# Fitting a minibinder to an RNase A-like domain

How can a small helical protein cover a surface where greasy and charged groups lie side by side? This site on an RNase A-like domain-containing protein from Enterobacterales mixes leucines, isoleucines and aromatic rings with arginines, lysines, glutamates and threonines. Burying nonpolar surface is generally favourable, but burying a polar group costs energy unless it finds a partner.

The target sequence: MTGGGLGVLLGAVETDNELLARFEQNKRLIMSSTFKNLNVAESVISRAIYYKRANIKSLLGGGNRGGRLTIVYPAGQEIGYGFSRGSTQRISMRSVRIVIELKEYNGKPYYILTAFPTP

The starting design, a 69-residue minibinder with three helices: DEKEKKEFLKLFKESFKEIKKEVKELEKKLKKGKNKKDEEYYEALEQALAFQANPEENAEIFLRVLKKV

Co-folded model of the target and the binder:
């Protein structure tokens, strides 16, 4: 682990206790989730971004540099699980939410800020 | 590839400073009154901070994704 002092560990496999602990750290958070594993995360994130490639291109051409885009992509299968605040029952997660930032990185016009499973 | 990873991690660290700042501003706004859009954005930013707990591993995944797309 090379944690950057962000206060929360989120690896490929998070324990139920780690996911539930996030609710104590953030009173406004209503959901806490993790991908099944890194291979699933890579696959579904790639598919979601590819799905939105035309929208991304259009936003970049329209002068939206520095902005952020949220992608919601239904994966069609379980890709992870999580919890709603106030419950210890696992919820199957079948969609992914991705935030990209339209900020140039090493010759590419955007990068991935975060990605997490949702129901 | 190692050089690309270091540059990506630098960008992550800069973005995290901005995200932490935005989270604090959103917390102040939300204390003053409810706003459903701000609450949803706040949740997404908190998830972003949590997802980045292992930045080297995450950087490898995101770099592999970016090369595919």
């Amino acid at each position: 682990m090379t944690g950057g002092g962000l206060g929360v560990l989120l690896g490929a496999v998070e324990t139920d206790n780690e996911l539930l602990a996030r609710f104590e750290q953030n009173k406004r958070l209503i959901m806490s989730s993790t991908f099944k594993n890194l291979n699933v995360a890579e696959s579904v994130i790639s598919r979601a971004i590819y799905y939105k490639r035309a929208n991304i291109k259009s936003l970049l051409g329209g002068g939206n540099r520095g902005g952020r885009l949220t992608i919601v992509y239904p994966a069609g299968q379980e890709i992870g699980y999580g919890f709603s605040r106030g419950s210890t029952q696992r919820i199957s997660m079948r969609s992914v939410r991705i935030v990209i930032e339209l900020k140039e990185y090493n010759g590419k016009p955007y990068y991935i800020l975060t990605a997490f499973p949702t129901p | 590839d190692e050089k690309e990873k270091k540059e990506f991690l630098k960008l992550f660290k800069e973005s995290f400073k901005e995200i932490k700042k935005e989270v604090k501003e959103l917390e102040k706004k939300l204390k003053k009154g409810k706003n459903k859009k701000d609450e949803e954005y706040y949740e997404a930013l908190e998830q972003a901070l949590a997802f980045q707990a292992n930045p080297e591993e995450n950087a490898e995944i995101f770099l592999r994704v970016l090369k595919k797309v």

All structures and binding outcomes here come from computation, and none has been measured. Each step makes one substitution in the binder and compares the variant with the baseline, meaning the best design so far.

## Step 1: p.Leu66Val

Is the p.Leu66Val variant likely to gain or lose affinity for the target?

Prediction: Likely neither; affinity probably holds. Leu66, in binder helix 3, nestles among target Tyr105, Tyr110, Tyr111 and Ile112, and its backbone hydrogen-bonds to target Lys108. The shorter valine keeps only the Ile112 contact. The pose shifts and binder Tyr42 gains a hydrogen bond to target Arg28, which may offset the losses. The starting design remains the baseline.

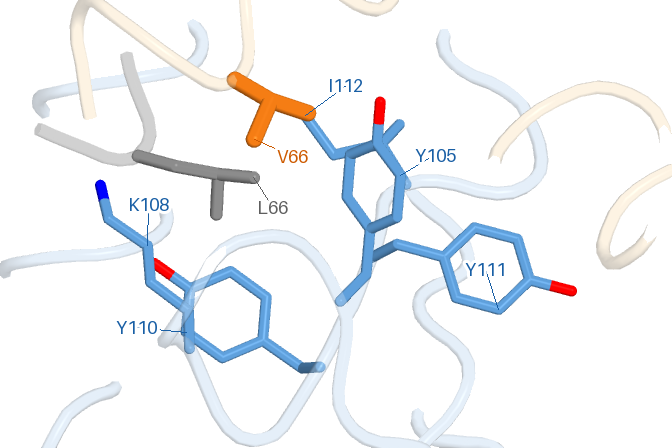
The p.Leu66Val substitution, with the old side chain in gray, the new one in orange, and target Tyr105, Lys108, Tyr110, Tyr111 and Ile112 in blue. Throughout, dashed lines are the polar contacts of just the one model drawn; a bond that most other predictions lack is treated as absent in the text.

## Step 2: p.Phe51Leu

Is complex formation predicted to be favoured or disfavoured by p.Phe51Leu?

Prediction: Neither; formation looks unaffected. Phe51, in binder helix 2, only grazes target Thr114 and Ala115. Leucine is similarly loose against these residues and target Arg22, so one lightly engaged hydrophobic group replaces another. The baseline is unchanged.

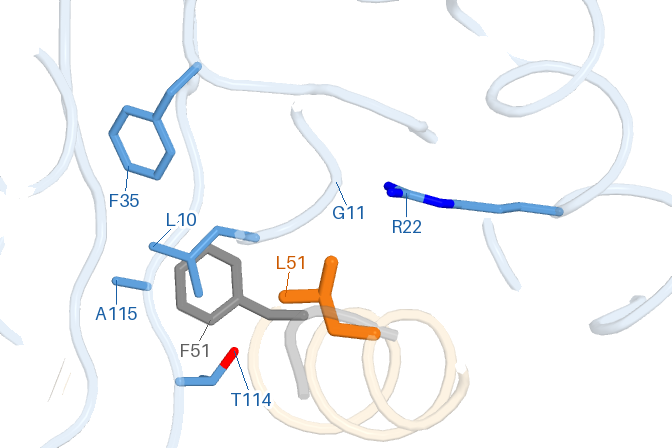
The p.Phe51Leu substitution near target Arg22, Thr114 and Ala115.

## Step 3: p.Glu7Phe

Would p.Glu7Phe be expected to disrupt binding to the target?

Prediction: No, binding looks undisturbed. Glutamate and phenylalanine both rest against target Tyr105 from this position in binder helix 1, suggesting that the contact needs neither a charge nor a ring. Binder Tyr42, Asn54 and Asn58 pick up contacts with target Arg28, Leu9 and Leu10, respectively, without evident benefit. The baseline keeps Glu7.

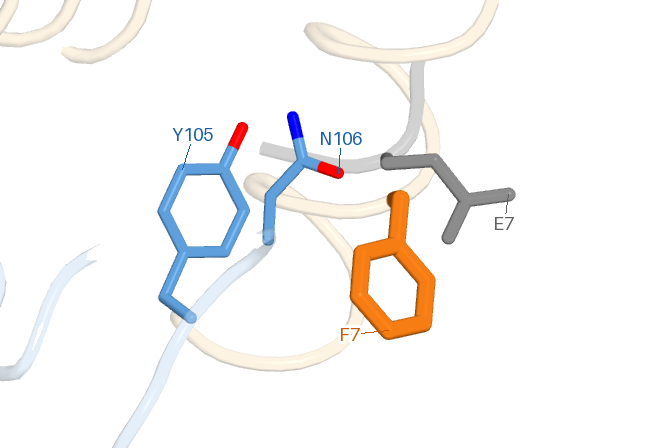
The p.Glu7Phe substitution beside target Tyr105 and Asn106.

## Step 4: p.Phe51Met

Could p.Phe51Met boost the binder's modelled affinity?

Prediction: No, binding likely stays level. Where binder Phe51 skims target Thr114 and Ala115, the flexible methionine settles against target Phe116. That nonpolar contact is apparently too little to make a difference, and the substitution is set aside.

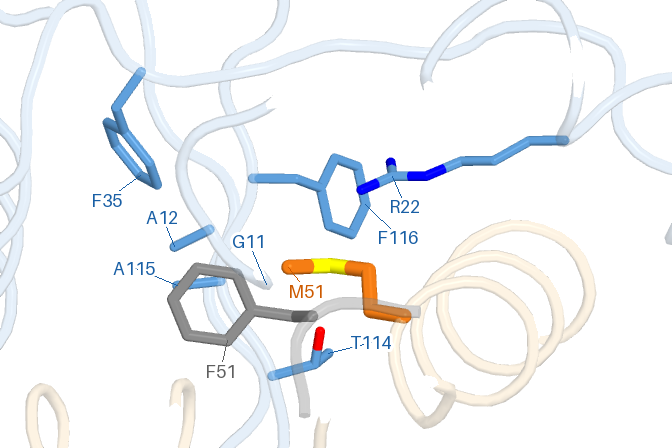
The p.Phe51Met substitution with target Thr114, Ala115 and Phe116.

## Step 5: p.Gln47Phe

Does p.Gln47Phe make the modelled binder stickier to the target?

Prediction: No, about equally sticky. Gln47, in binder helix 2, lies against target Leu29 and Phe116 and hydrogen-bonds to the backbone of target Met31. Phenylalanine cannot make that bond, but spreads across target Leu29, Met31, Ser32, Ser33 and Phe116. Broader coverage plausibly compensates for the missing bond. Gln47 stays in the baseline.

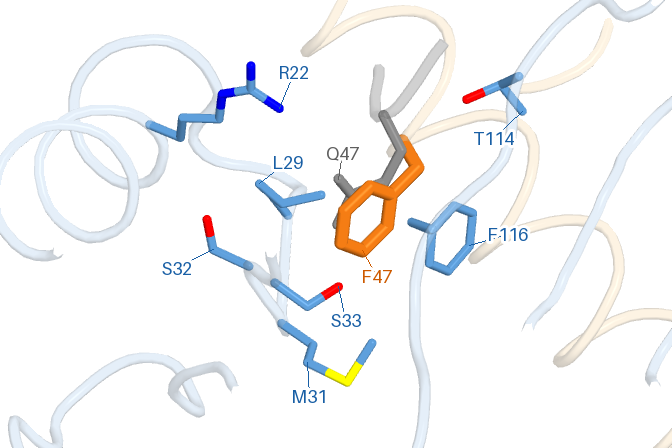
The p.Gln47Phe substitution among target Leu29, Met31, Ser32, Ser33 and Phe116.

## Step 6: p.Glu46Leu

Is the p.Glu46Leu variant likely to gain or lose affinity?

Prediction: Likely to gain affinity. Glu46, in binder helix 2, hydrogen-bonds to Asn26 in a target loop. Leucine gives up that bond and leans on Arg28 and Leu29 of the same loop, probably burying nonpolar surface without the cost of stripping water from a carboxylate.

Elsewhere, binder Asn54 meets target Val8, binder Asn58 engages target Gly11 and Ala12, and binder Glu18 no longer sits close to the like-charged target Glu101. These changes may contribute too. The variant becomes the baseline.

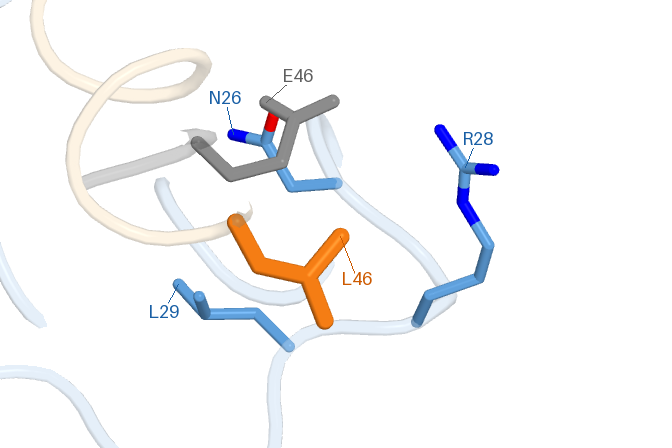
The p.Glu46Leu substitution beside target Asn26, Arg28 and Leu29.

## Step 7: p.Phe51Leu

With binder Leu46 in place, is modelled complex formation favoured or disfavoured by p.Phe51Leu?

Prediction: Neither; formation appears unaffected. In this baseline, binder Phe51 sits against target Gly11 and Thr114, whereas leucine only brushes Thr114 and Ala115. The contacts recently gained by binder Asn54 and Asn58 disappear, and binder Glu18 again approaches target Glu101. The level outcome suggests that those features were not the main source of the gain in step 6. The baseline stands.

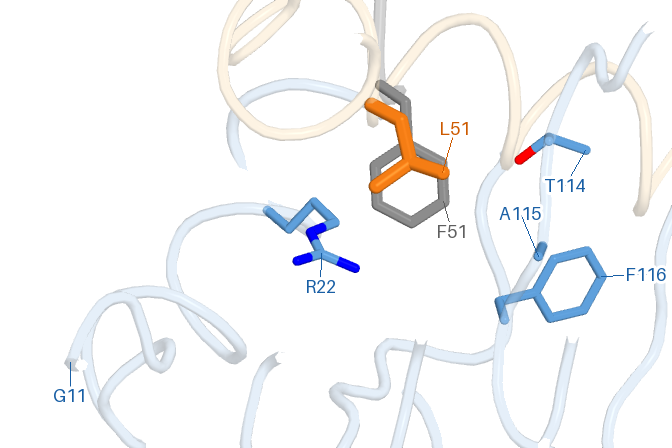
The p.Phe51Leu substitution near target Gly11, Thr114 and Ala115.

## Step 8: p.Phe16Met

Would p.Phe16Met be expected to disrupt binding?

Prediction: No, it greatly enhances computed binding. Phe16, in binder helix 1, has no consistent partner on the target, while methionine reaches Leu113 on a target strand. A slender, flexible chain may fit where a rigid ring cannot.

Binder Glu18 also gains salt bridges to target Arg68 and Lys103, although it comes close to target Glu101, and binder Asn58 loses touch with target Gly11. Better seating of the helix may therefore be part of the effect. Met16 joins Leu46 in the baseline.

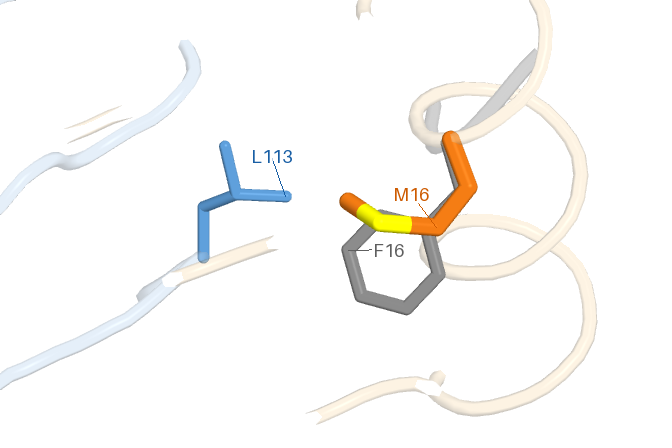
The p.Phe16Met substitution next to target Leu113.

## Step 9: p.Glu22Tyr

Could p.Glu22Tyr boost predicted affinity for the target?

Prediction: No, it likely reduces binding sharply. Glu22, in binder helix 1, forms a salt bridge with target Arg68. Tyrosine still touches the arginine but offers no negative charge, which is the probable cause. Binder Ile19 also parts from that arginine, and binder Glu4 from target Asn106. The baseline keeps Glu22.

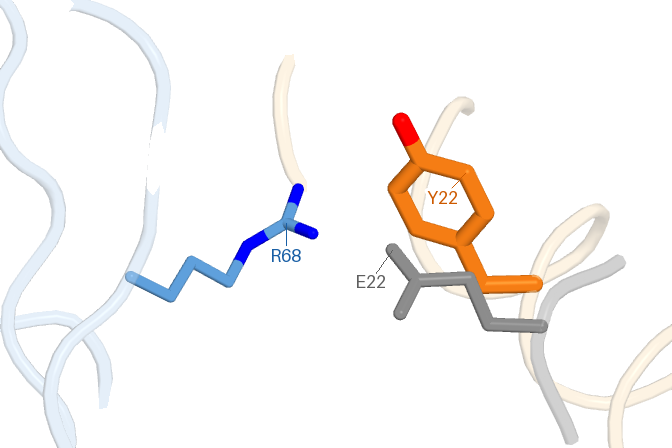
The p.Glu22Tyr substitution beside target Arg68.

## Step 10: p.Tyr41Glu

Does p.Tyr41Glu make the modelled binder stickier?

Prediction: No, less sticky. Tyr41, in binder helix 2, hydrogen-bonds to target Arg68. Glutamate has a complementary charge yet finds no lasting contact, perhaps because it is too short to span the gap. Binder Ala44 also loses target Phe116, while binder Tyr42 meets target Arg28. Tyr41 is retained.

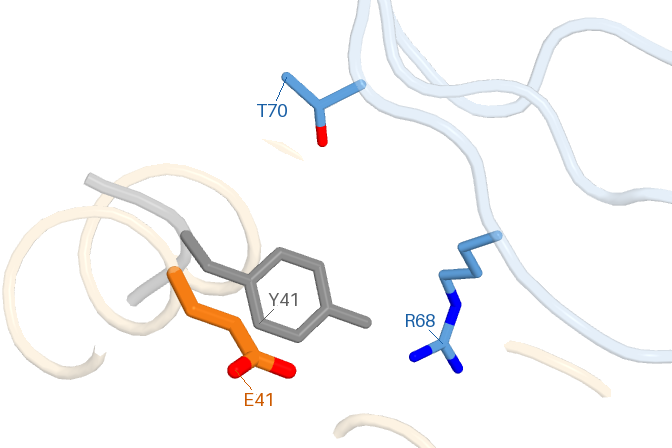
The p.Tyr41Glu substitution with target Arg68 and Thr70.

## Step 11: p.Leu46Met

Is the p.Leu46Met variant likely to gain or lose affinity?

Prediction: Likely to lose a great deal. Binder Leu46 contacts both Arg28 and Leu29 of the target, and methionine keeps only Arg28. Since both side chains are hydrophobic, the branched shape of leucine and its fit against target Leu29 seem to matter. The baseline is unchanged.

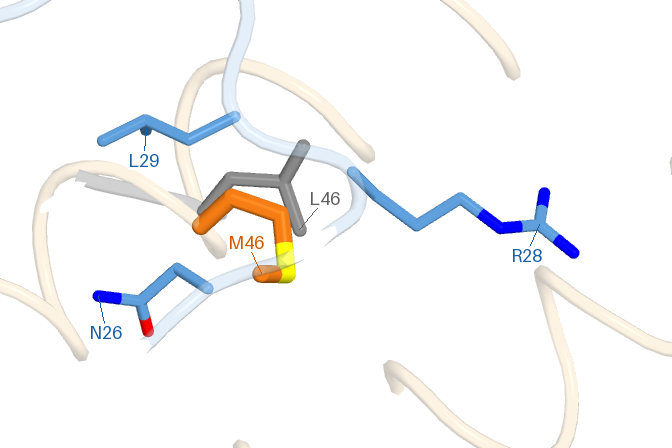
The p.Leu46Met substitution near target Asn26, Arg28 and Leu29.

## Step 12: p.Leu66His

Is complex formation predicted to be favoured or disfavoured by p.Leu66His?

Prediction: Neither; formation is essentially unaffected. Histidine preserves leucine's contacts with target Tyr105, Tyr110 and Tyr111 and the backbone hydrogen bond to target Lys108. It loses target Ile112, but rests against Lys108 and hydrogen-bonds to the Tyr110 backbone. Binder Glu7 meanwhile leaves target Tyr105. Gains and losses appear to balance, and Leu66 stays.

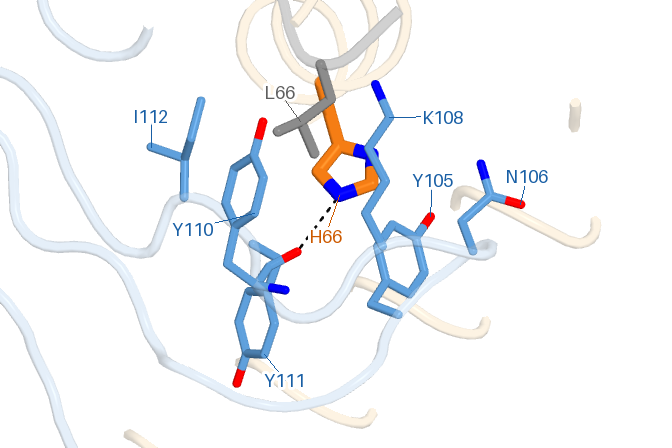
The p.Leu66His substitution among target Tyr105, Lys108, Tyr110, Tyr111 and Ile112.

## Step 13: p.Gln47Ile

Would p.Gln47Ile be expected to disrupt binding?

Prediction: Yes, modelled binding weakens. Isoleucine keeps the contact with target Phe116 but loses glutamine's hold on target Leu29 and the Met31 backbone. Phenylalanine also lacks the hydrogen bond in step 5, yet still covers both residues, so the likely problem is losing the bond with too little in its place. Scattered new contacts, including binder Phe51 with target Thr114, do not make up the difference. Gln47 remains.

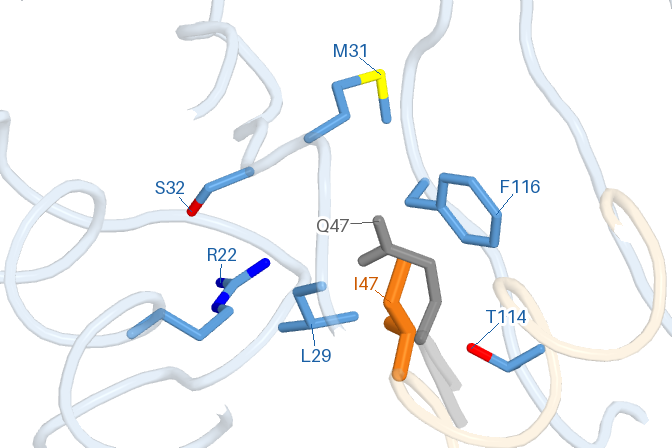
The p.Gln47Ile substitution with target Leu29, Met31 and Phe116.

## Step 14: p.Asn54Gln

Could p.Asn54Gln boost the binder's computed affinity?

Prediction: No, binding likely stays level. Asn54, in a binder loop, makes glancing contact with target Leu10. Glutamine carries the same amide one carbon farther out and merely skims target Val8, Leu9 and Leu10. Neither seems to contribute much, and the baseline stands.

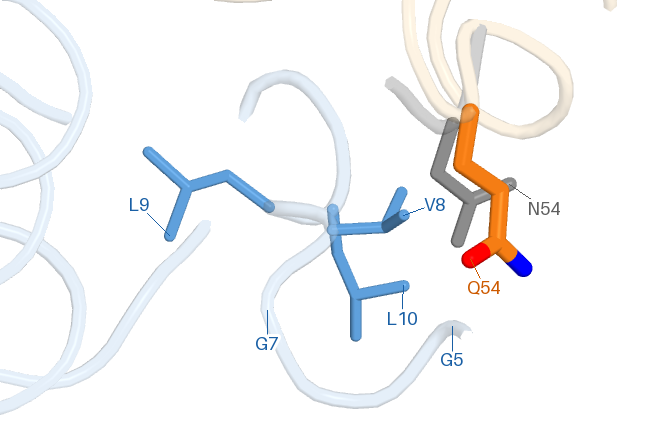
The p.Asn54Gln substitution near target Val8, Leu9 and Leu10.

## Step 15: p.Phe51His

Does p.Phe51His make the modelled binder stickier?

Prediction: Yes, stickier. In this baseline, binder Phe51 lies against target Gly11 and Arg22. Histidine instead hydrogen-bonds to target Thr114 and rests against target Phe116, while binder Ile19 loses target Leu113.

On earlier baselines, leucine and methionine bring no gain here, even though methionine also reaches Phe116. This points to the polar ring and its hydrogen bond as the likely advantage. His51 is carried forward with Met16 and Leu46.

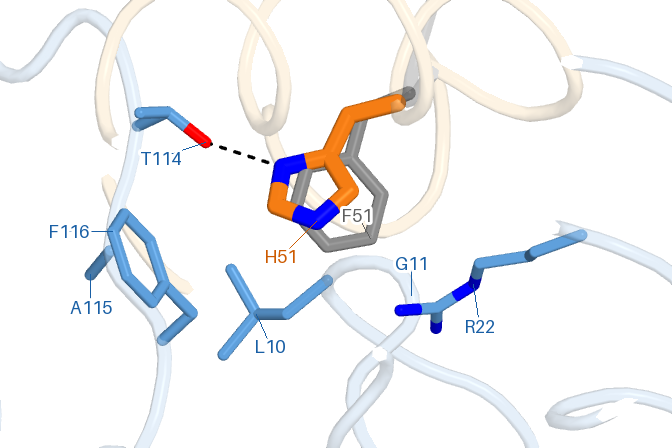
The p.Phe51His substitution among target Gly11, Arg22, Thr114 and Phe116.

## Step 16: p.Phe12Asn

Is the p.Phe12Asn variant likely to gain or lose affinity?

Prediction: Likely to lose affinity. Phe12, in binder helix 1, covers target Leu113. The small, polar asparagine scarcely reaches that residue or target Tyr111, and probably shields the patch less well. Binder Ile19 and Ala50 gain contacts with target Leu113 and Arg22, respectively, without restoring the loss. The baseline keeps Phe12.

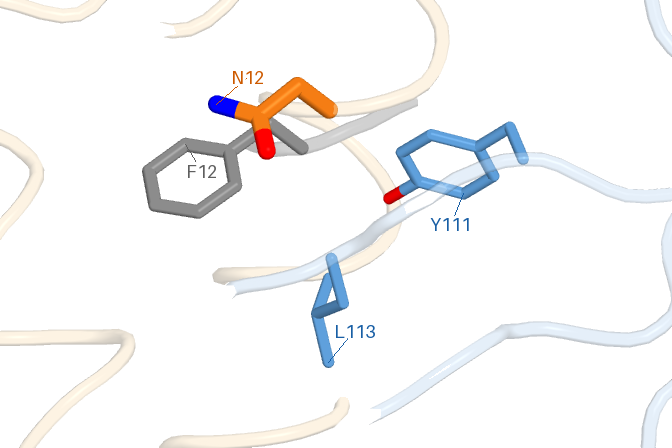
The p.Phe12Asn substitution beside target Tyr111 and Leu113.

## Step 17: p.Leu46Ser

Is modelled complex formation favoured or disfavoured by p.Leu46Ser?

Prediction: Strongly disfavoured. Serine gives up leucine's contacts with target Arg28 and Leu29 and only grazes target Asn26. Among other shifts, binder His51 switches its hydrogen bond from target Thr114 to Arg22, and binder helix 3 loses some packing. Glutamate, methionine and serine all miss target Leu29 and all trail leucine, supporting the inference that this contact matters. Leu46 stays.

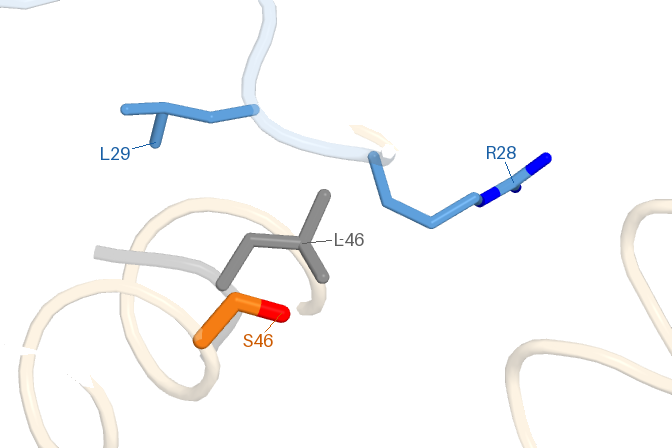
The p.Leu46Ser substitution with target Arg28 and Leu29.

## Step 18: p.Glu40Asp

Would p.Glu40Asp be expected to disrupt binding?

Prediction: No, binding looks undisturbed. Glu40, in binder helix 2, lies along target Arg97 and hydrogen-bonds to it through the binder backbone. The shorter aspartate loses the packing but preserves the bond and the charge, which apparently suffices. The baseline keeps Glu40.

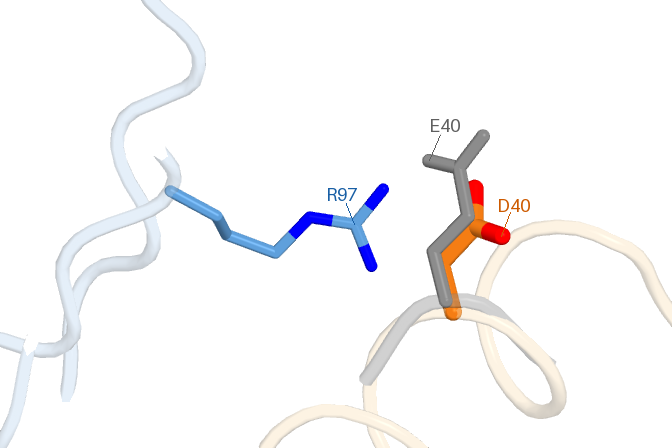
The p.Glu40Asp substitution next to target Arg97.

## Step 19: p.Leu49Asn

Could p.Leu49Asn boost predicted affinity for the target?

Prediction: No, it likely reduces binding. At this position in binder helix 2, both residues only brush target Asn26, so the direct contacts do not explain the result. Asparagine suits helices less well than leucine and may unsettle the binder. An indirect effect would fit with binder Met16 leaving target Leu113 as binder Ile19 returns to it. Leu49 is retained.

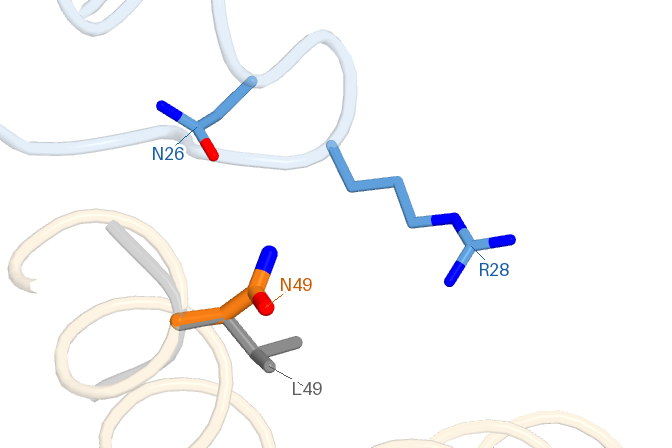
The p.Leu49Asn substitution near target Asn26 and Arg28.

## The resulting design

The best design of the series combines p.Phe16Met, p.Glu46Leu and p.Phe51His. It is predicted to bind far better than the starting design, and its interface is modelled with confidence.

Its sequence: DEKEKKEFLKLFKESMKEIKKEVKELEKKLKKGKNKKDEEYYEALLQALAHQANPEENAEIFLRVLKKV

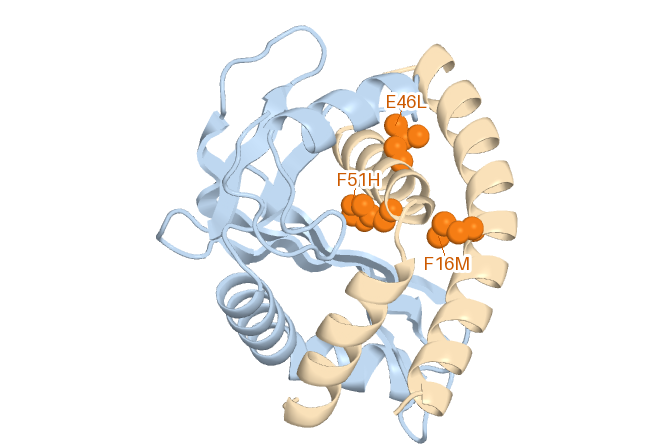
The whole final complex, with the target in pale blue, the binder in pale orange and the side chains that differ from the start as orange spheres.

## What this target wants from a binder

The predictions favour nonpolar side chains of particular shapes at two patches. Target Leu113 is best served by a large hydrophobic group at binder position 12 and a flexible methionine at 16. The target loop bearing Arg28 and Leu29 prefers leucine at binder position 46.

Around these patches, they favour polar groups that can reach a partner. Target Arg68 calls for a negative charge at binder position 22 and a long hydrogen-bonding side chain, such as tyrosine, at 41. Histidine at binder position 51 suits target Thr114 and Phe116, while binder position 47 should reach target Leu29 and Met31, as glutamine and phenylalanine do.

In the model, binder Phe8 and Leu11 also cover target Tyr105 and Tyr111, and binder Phe62 and Val65 cover target Ile45 and Ile112, though no step tests them. Binder positions 7, 40, 54 and 66 tolerate the substitutions tried.

The predictions weigh most heavily against tyrosine at binder position 22 and methionine or serine at 46. They also disfavour glutamate at 41, isoleucine at 47, and asparagine at 12 or 49, even though position 49 hardly meets the target.